# Fitting a helical binder to a methionine-rich surface

How do you grip a surface made largely of methionines and aromatic rings? Methionine is oily and flexible, offering plenty to lean against but little fixed shape, and the polar groups scattered nearby need partners if they are buried. That is the problem posed by our target, a glyoxalase/fosfomycin resistance/dioxygenase domain-containing protein. All the structures and binding changes here come from computation, with nothing measured.

The target: MGFSLFINFDGDCRQAVDFYAHAFDSEVQGLMTFSEMPPDPTYVVSEEDRDKVMYCSMMIGGTNVMFSYVPSGMPFTRGNSISPVVSMKKDADVSRAFDRLKAGGTVDMELQTTFWSPLYGMVTDRFGVSWQLMIDE

The starting binder: SEKEEKELMKVVFELFKQFFMQVNEKKLQGKLNEEILKELMKNLAEKLKKQGVDIDSKDFYEKVKKKFLN

This is the structural model for those sequences.
């Protein structure tokens, strides 16, 4: 029982995963590519997809977050209706993650004091994922 | 048909993703071992077989074991 998050990508999953591992001082775990799946004539992995990320995960803010590439020819749409929130205990950790996430992205709200958090900010990263970062008191 | 092939591939990939989620969940709980991994692999193989996919699980099992068990 629990809640999990799976963030999908349509072309840049490996780049995104490396980016998030750096941004959050985390490590990629359990990375499996499509070419590592057992072969079967019923499903064929295209050459373009062979080295793409089938599955991996990392810890972000104490939560396990999972990632995968959406194979060629399958529909993919990234919207703006879901925004992961990462709460951390130290100002330095929030500031560092925010500064790293904003590289090549858009700052939607600069890190600032709000009535709900002493340090809060919003950023859409260069892959189009929208993050909220805040101090967890 | 091409539409049916795309739907099958989608189901197959989702079954693999669900398998990795289950393995990772057991690992994070500190409960993952060879017995549990073999059980999860058996369940995956059964679900794939219902879709007409028979996997040779030996090499795949060893790859998963290496990445998820110390």
């Amino acid at each position: 029982m629990g809640f999990s998050l799976f963030i999908n990508f349509d072309g840049d999953c490996r780049q995104a995963v490396d980016f998030y591992a750096h941004a959050f001082d985390s490590e990629v775990q359990g990375l499996m590519t499509f070419s590592e799946m057992p072969p079967d004539p019923t499903y064929v992995v295209s050459e373009e997809d062979r080295d793409k990320v089938m599955y991996c995960s990392m810890m972000i803010g104490g939560t396990n977050v999972m990632f995968s590439y959406v194979p060629s020819g399958m529909p993919f749409t990234r919207g703006n209706s879901i925004s992961p929130v990462v709460s951390m205990k130290k100002d330095a950790d929030v500031s560092r993650a925010f500064d790293r996430l904003k590289a090549g992205g858009t700052v939607d709200m600069e890190l600032q004091t709000t009535f709900w958090s002493p340090l809060y900010g919003m950023v859409t990263d260069r892959f189009g994922v929208s993050w909220q970062l805040m101090i967890d008191e | 048909s091409e539409k049916e092939e795309k739907e099958l591939m989608k189901v197959v990939f989702e079954l693999f993703k669900q398998f990795f989620m289950q393995v990772n969940e057991k690992k994070l709980q500190g409960k993952l071992n060879e017995e549990i991994l073999k059980e999860l692999m058996k369940n995956l193989a059964e679900k794939l077989k219902k879709q007409g996919v028979d996997i040779d699980s030996k090499d795949f099992y060893e790859k998963v074991k290496k990445k998820f068990l110390n």

This 70-residue binder meets the target through its first helix, a loop and its third helix. We compare each variant with the working design, the best so far. Swaps are always in the binder.

## The third helix and the first

We begin with methionine 9 to valine, valine 53 to leucine and lysine 67 to isoleucine. Met9 grazes the target, Val53 meets its Asp40 and Tyr43, and Lys67 bonds to its Glu36 and Leu31 backbone. This variant is predicted to engage the target less strongly than the starting design. Ile67 touches the target's Gly30 and Met32 but can form neither polar bond, which may contribute.

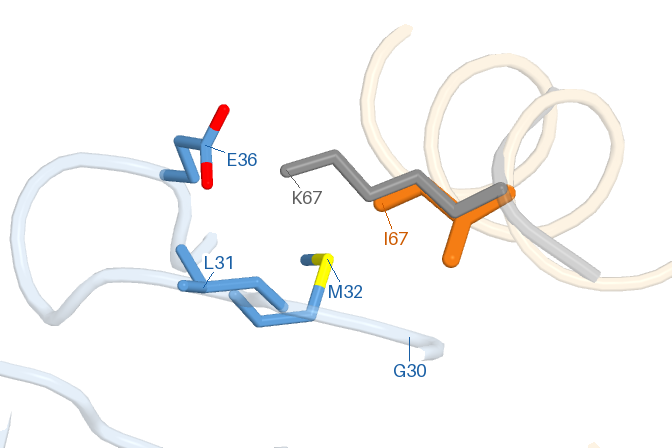
Lysine 67 to isoleucine near the target's Leu31 and Glu36, with the old side chain gray, the new one orange and target residues blue. In every panel, a dashed line is a polar contact in that particular model; the text goes by what most predictions agree on, which may be fewer bonds.

Next come methionine 9 to leucine and phenylalanine 13 to glutamate. Phe13 lies against the target's Phe34, Pro71 and Met74. With these swaps, we expect weaker binding. Leu9 meets the target's Tyr43, but Glu13 keeps only Phe34; a charge probably suits this oily hollow poorly.

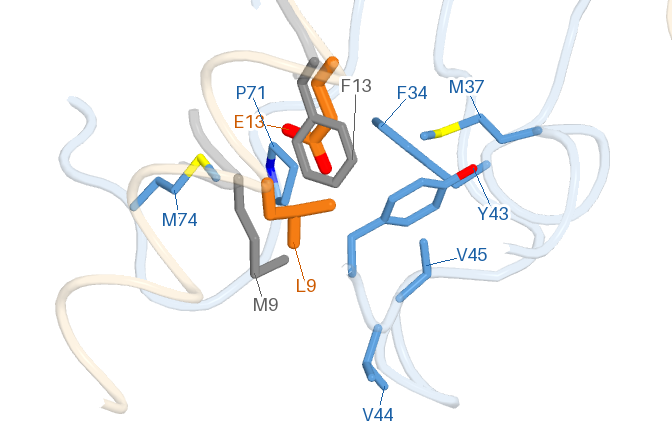
Phenylalanine 13 to glutamate and methionine 9 to leucine, with the target's Phe34, Tyr43, Pro71 and Met74.

Now take that same phenylalanine 13 to tryptophan, and serine 57, which sits off the interface, to threonine. In the model, the pair appears to boost binding and becomes the working design. Trp13 keeps the target's Phe34 and Pro71 and adds Met37, Tyr43, Val45 and Met54. Since Thr57 makes no lasting contact, the larger ring is the likelier cause.

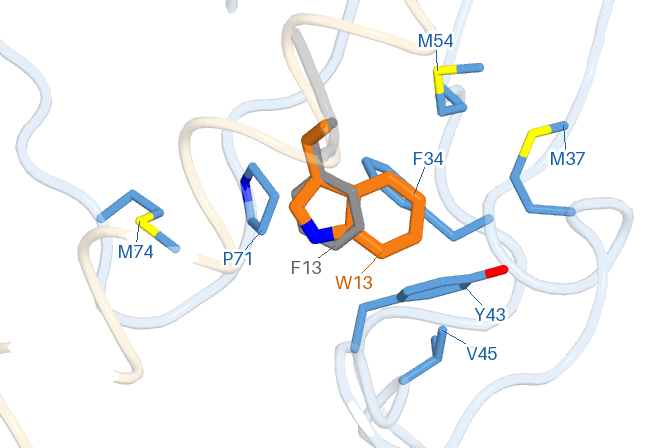
Phenylalanine 13 to tryptophan among the target's Phe34, Met37, Tyr43 and Met54.

We then swap methionine 9 to arginine, methionine 21 to alanine and aspartate 54 to asparagine. Met21 touches the target's Met66, while the other two only brush the surface. The trio boosts predicted binding, and we keep it. Their own contacts change little, but Trp13 trades the target's Met37 and Val45 for Asn8, Val70 and a hydrogen bond to Ser68. That reseating may help, though we cannot assign it to one swap.

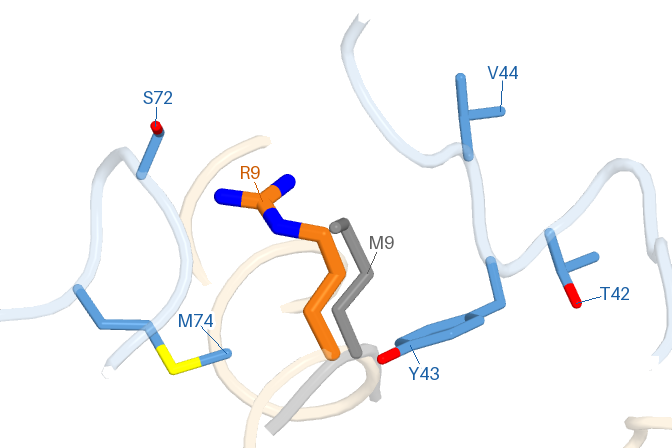
Methionine 9 to arginine beside the target's Tyr43, Ser72 and Met74.

## Facing the target's strands

Consider lysine 17 to glutamine with leucine 28 to serine. Lys17 lies along the target's Phe6, Met54 and Ser68, and Leu28 against its Asn64. The modelled variant holds on less strongly than the working design. Gln17 keeps Phe6 and bonds to the target's Asn8, but Ser28 loses contact. The lost packing may outweigh the new bond.

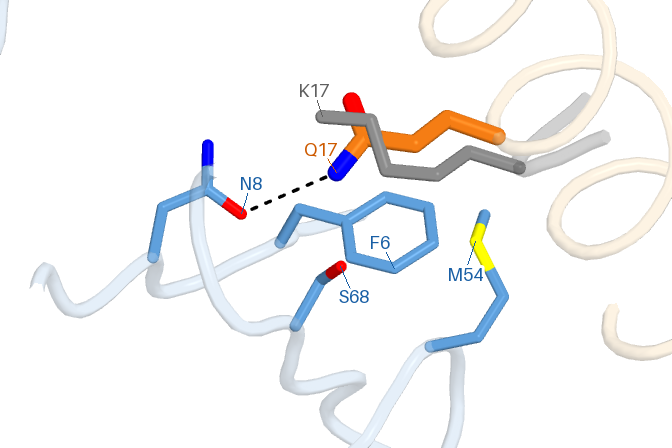
Lysine 17 to glutamine near the target's Phe6, Asn8, Met54 and Ser68.

On the third helix, we try phenylalanine 60 to valine and phenylalanine 68 to leucine. The first ring covers the target's Met37 and Pro38, the second its Gly30 and Tyr55. Make these swaps, and predicted binding falls sharply. Val60 keeps both partners, Leu68 loses Gly30, and the binder's Phe16 and Lys17 shed contacts too. Perhaps the rings also brace the first helix.

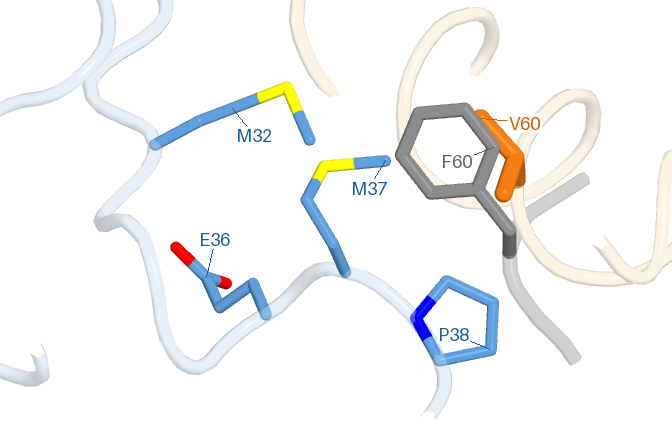
Phenylalanine 60 to valine beside the target's Met37 and Pro38.

Here are leucine 8 to phenylalanine and phenylalanine 20 to tyrosine. Leu8 skims the target's Thr42; Phe20 nestles among its Met32, Met37 and Tyr55. By the calculation, the pair appears to compromise binding severely. Phe8 rests on Thr42, Tyr20 trades Met37 for the target's Met54, and Trp13 loses its bond to the target's Ser68. A hydroxyl may be unwelcome among these methionines.

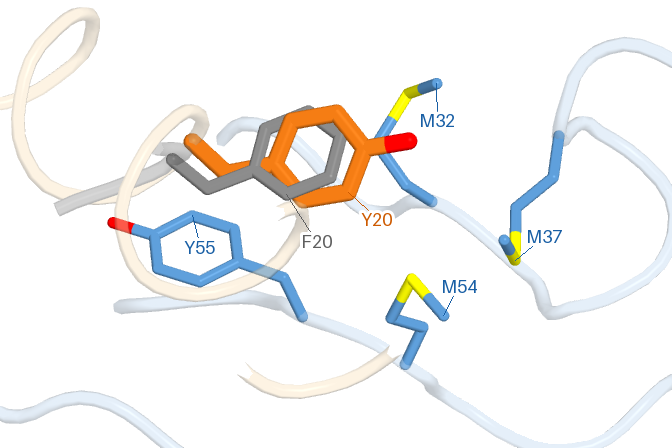
Phenylalanine 20 to tyrosine among the target's Met32, Met37, Met54 and Tyr55.

From the same starting contacts, we try leucine 8 to tyrosine and phenylalanine 20 to leucine. This combination reduces predicted binding. Tyr8 hydrogen-bonds to the target's Thr42, but Leu20 misses Met37, and Trp13 again loses its Ser68 bond. Oiliness alone may be insufficient at position 20.

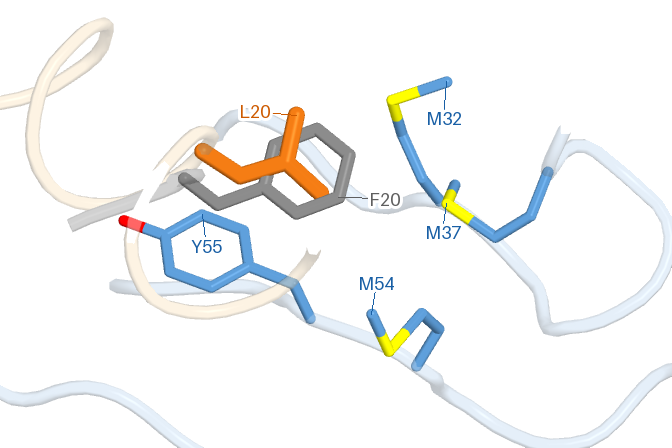
Phenylalanine 20 to leucine with the target's Met32, Met37, Met54 and Tyr55.

Next are lysine 10 to arginine and asparagine 24 to methionine. Lys10 touches the target's Met74, and Asn24 hydrogen-bonds to its Asn64. This variant is predicted to engage more strongly and becomes the working design. Arg10 keeps Met74, while Met24 settles against the target's Gln29 and Tyr55. That packing plausibly repays the lost hydrogen bond, and also the loss of Lys67's salt bridge to the target's Glu36.

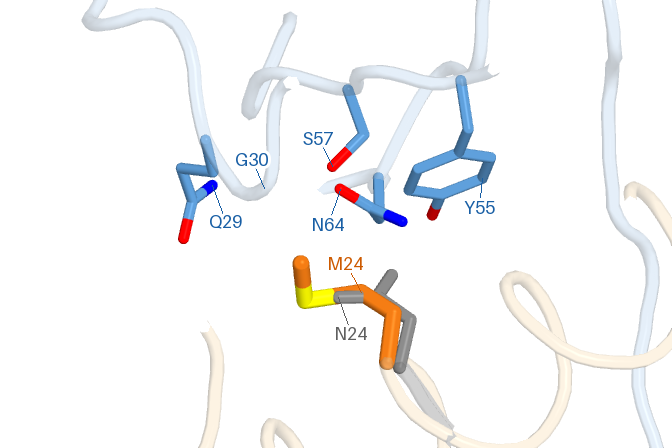
Asparagine 24 to methionine near the target's Gln29, Tyr55 and Asn64.

## Around the target's Pro38 and the binder's loop

Take phenylalanine 16 to methionine and isoleucine 55 to leucine. Both old residues touch the target's Pro38, and Phe16 also meets its Met37 and Met54. So edited, the binder is expected to bind less strongly. Leu55 keeps Pro38, but Met16 loses it, and the binder's Phe20 and Phe60 lose Met37. A flat ring may organize this cluster better than a flexible chain.

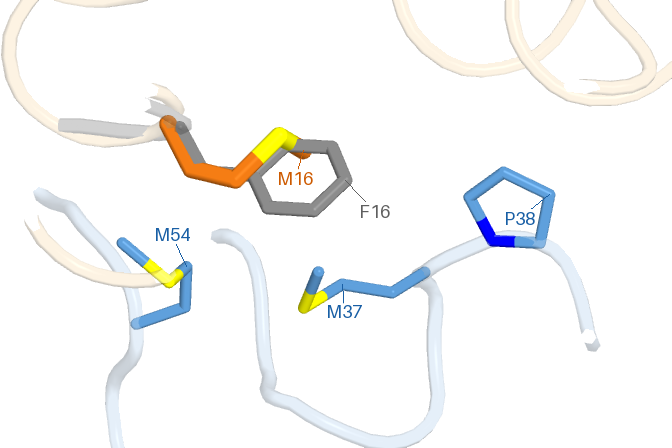
Phenylalanine 16 to methionine with the target's Met37, Pro38 and Met54.

Now glutamate 5 to proline, glutamine 51 to histidine and aspartate 56 to glutamate. Only Asp56 approaches the target, brushing Pro38. The set appears neutral in the prediction, and the working design stays. Contacts are unchanged, as we might expect at the periphery.

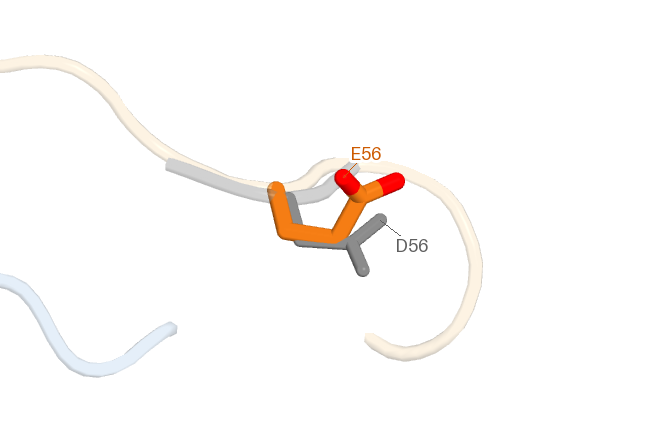
Aspartate 56 to glutamate, with no target residue close enough to draw.

We combine lysine 6 to arginine, phenylalanine 16 to tyrosine and phenylalanine 20 to alanine. Lys6 skims the target's Gly73, and both rings meet its Met37. These swaps reduce computed binding. Arg6 reaches the target's Met74 and Tyr16 keeps its partners, but Ala20 retains only Tyr55, probably leaving a gap.

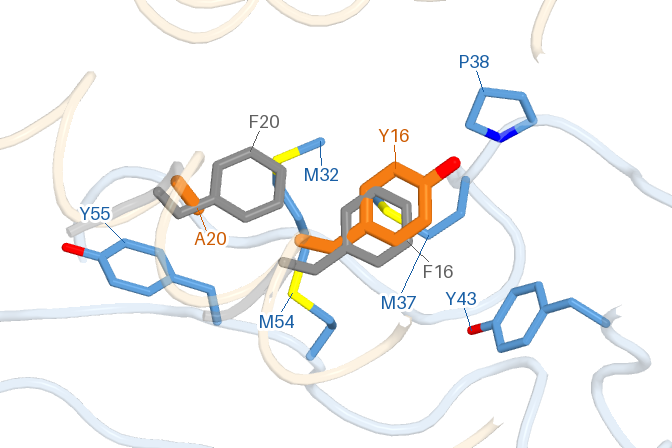
Phenylalanine 16 to tyrosine and phenylalanine 20 to alanine, with the target's Met32, Met37, Pro38 and Tyr55.

Then comes lysine 50 to alanine with aspartate 56 to glutamate. Lys50 has no regular partner, and Asp56 grazes the target's Pro38. The modelled variant binds about as strongly as the working design, which we retain. Neither swap adds a contact, which likely explains the tie.

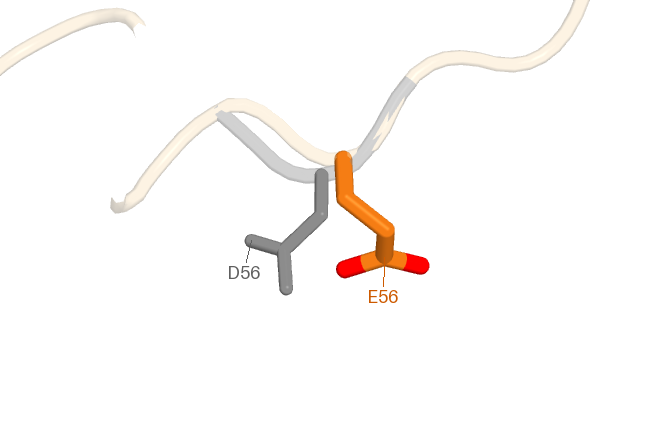
Aspartate 56 to glutamate, with no target residue near enough to show.

Next we swap phenylalanine 20 to glutamine and asparagine 54 to tryptophan. Phe20 occupies its methionine-lined site, and Asn54 makes a backbone hydrogen bond with the target's Asp40. With these changes, we expect far weaker binding. Gln20 loses the target's Met32 and Met37, and Trp54 merely grazes Asp40. Both the polar amide and the lost bond could be costly.

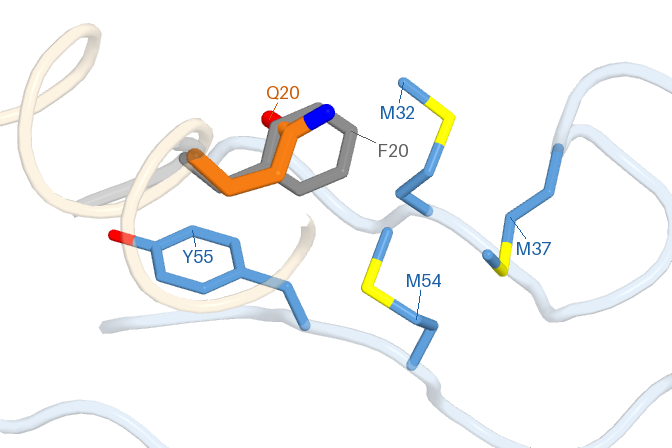
Phenylalanine 20 to glutamine among the target's Met32, Met37, Met54 and Tyr55.

## The aromatic face of the first helix

Consider tryptophan 13 to leucine and glycine 52 to leucine. Trp13 spans a broad hollow, hydrogen-bonding to the target's Ser68 and Tyr69 backbone; Gly52's backbone bonds to its Thr42. In the model, this pair appears to compromise binding. Leu13 keeps several oily partners but neither bond, and Leu52 loses contact. The loop may need glycine's flexibility.

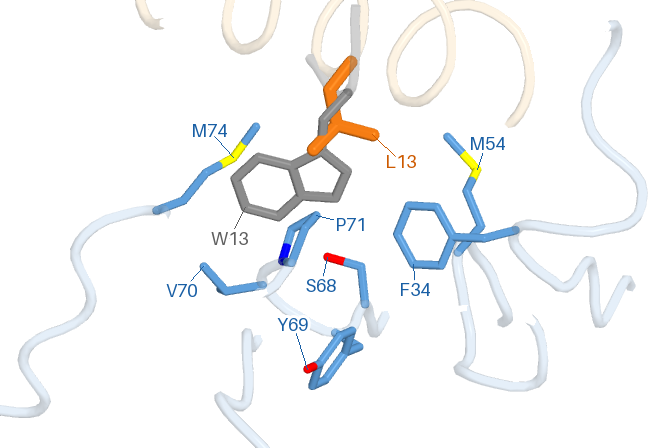
Tryptophan 13 to leucine near the target's Phe34, Ser68, Tyr69 and Pro71.

Now tryptophan 13 to tyrosine, alanine 21 to proline and valine 53 to leucine. Trp13 sits as before, Ala21 touches the target's Met66, and Val53 its Asp40. Together they greatly reduce predicted binding. Tyr13 keeps both hydrogen bonds but loses the target's Asn8 and Val70, and Leu53 shifts to its Tyr43. Pro21 still meets Met66, yet proline lacks the backbone hydrogen a helix needs, making it a strong suspect.

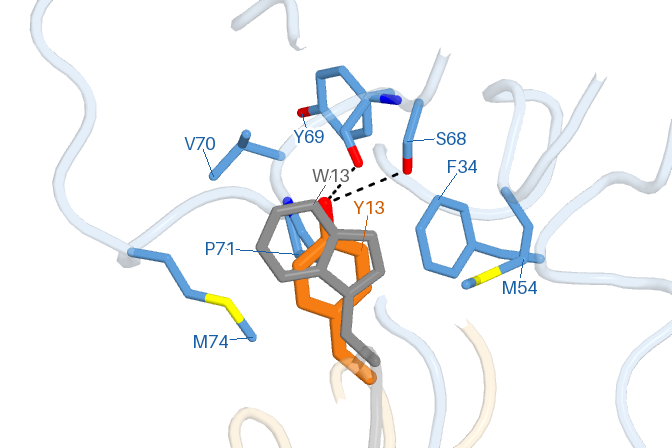
Tryptophan 13 to tyrosine with the target's Phe34, Ser68, Tyr69 and Val70.

We also try phenylalanine 20 to asparagine, asparagine 54 to leucine and phenylalanine 68 to isoleucine. Both rings touch the target's Tyr55, and Asn54 bonds to its Asp40. This variant is predicted to engage far less strongly. Asn20 loses the target's Met37, Ile68 loses Tyr55, Leu54 loses the backbone bond, and Trp13 sheds contacts. The damage is probably shared.

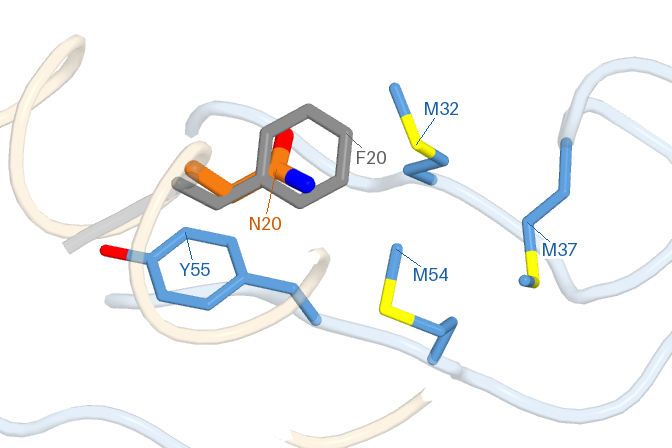
Phenylalanine 20 to asparagine with the target's Met32, Met37, Met54 and Tyr55.

## What this surface wants

The best design carries Arg9, Arg10, Trp13, Ala21, Met24, Asn54 and Thr57. Its predicted binding is far better than the start's, and its interface is modelled with confidence.

Its sequence: SEKEEKELRRVVWELFKQFFAQVMEKKLQGKLNEEILKELMKNLAEKLKKQGVNIDTKDFYEKVKKKFLN

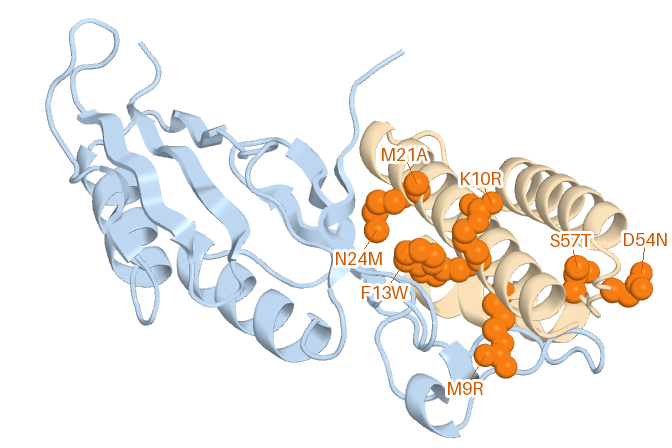
The final complex, target pale blue and binder pale orange, with side chains that differ from the start as orange spheres.

Because the swaps came in groups, each preference is an inference. The predictions favor tryptophan at binder position 13, where one side chain supplies both broad packing and hydrogen bonds. They favor phenylalanines at 16, 20, 60 and 68, covering the target's Met32, Met37, Pro38, Met54 and Tyr55. Around those rings, they favor long side chains at 17 and 24, leucine at 28, and a loop whose Gly52 and Asn54 make backbone bonds to the target's Thr42 and Asp40. Peripheral positions such as 50, 51 and 56 appear tolerant.

They disfavor charge at 13, proline in the middle of the first helix, and smaller or more polar replacements for the rings, especially at 20, where every alternative loses the target's Met37.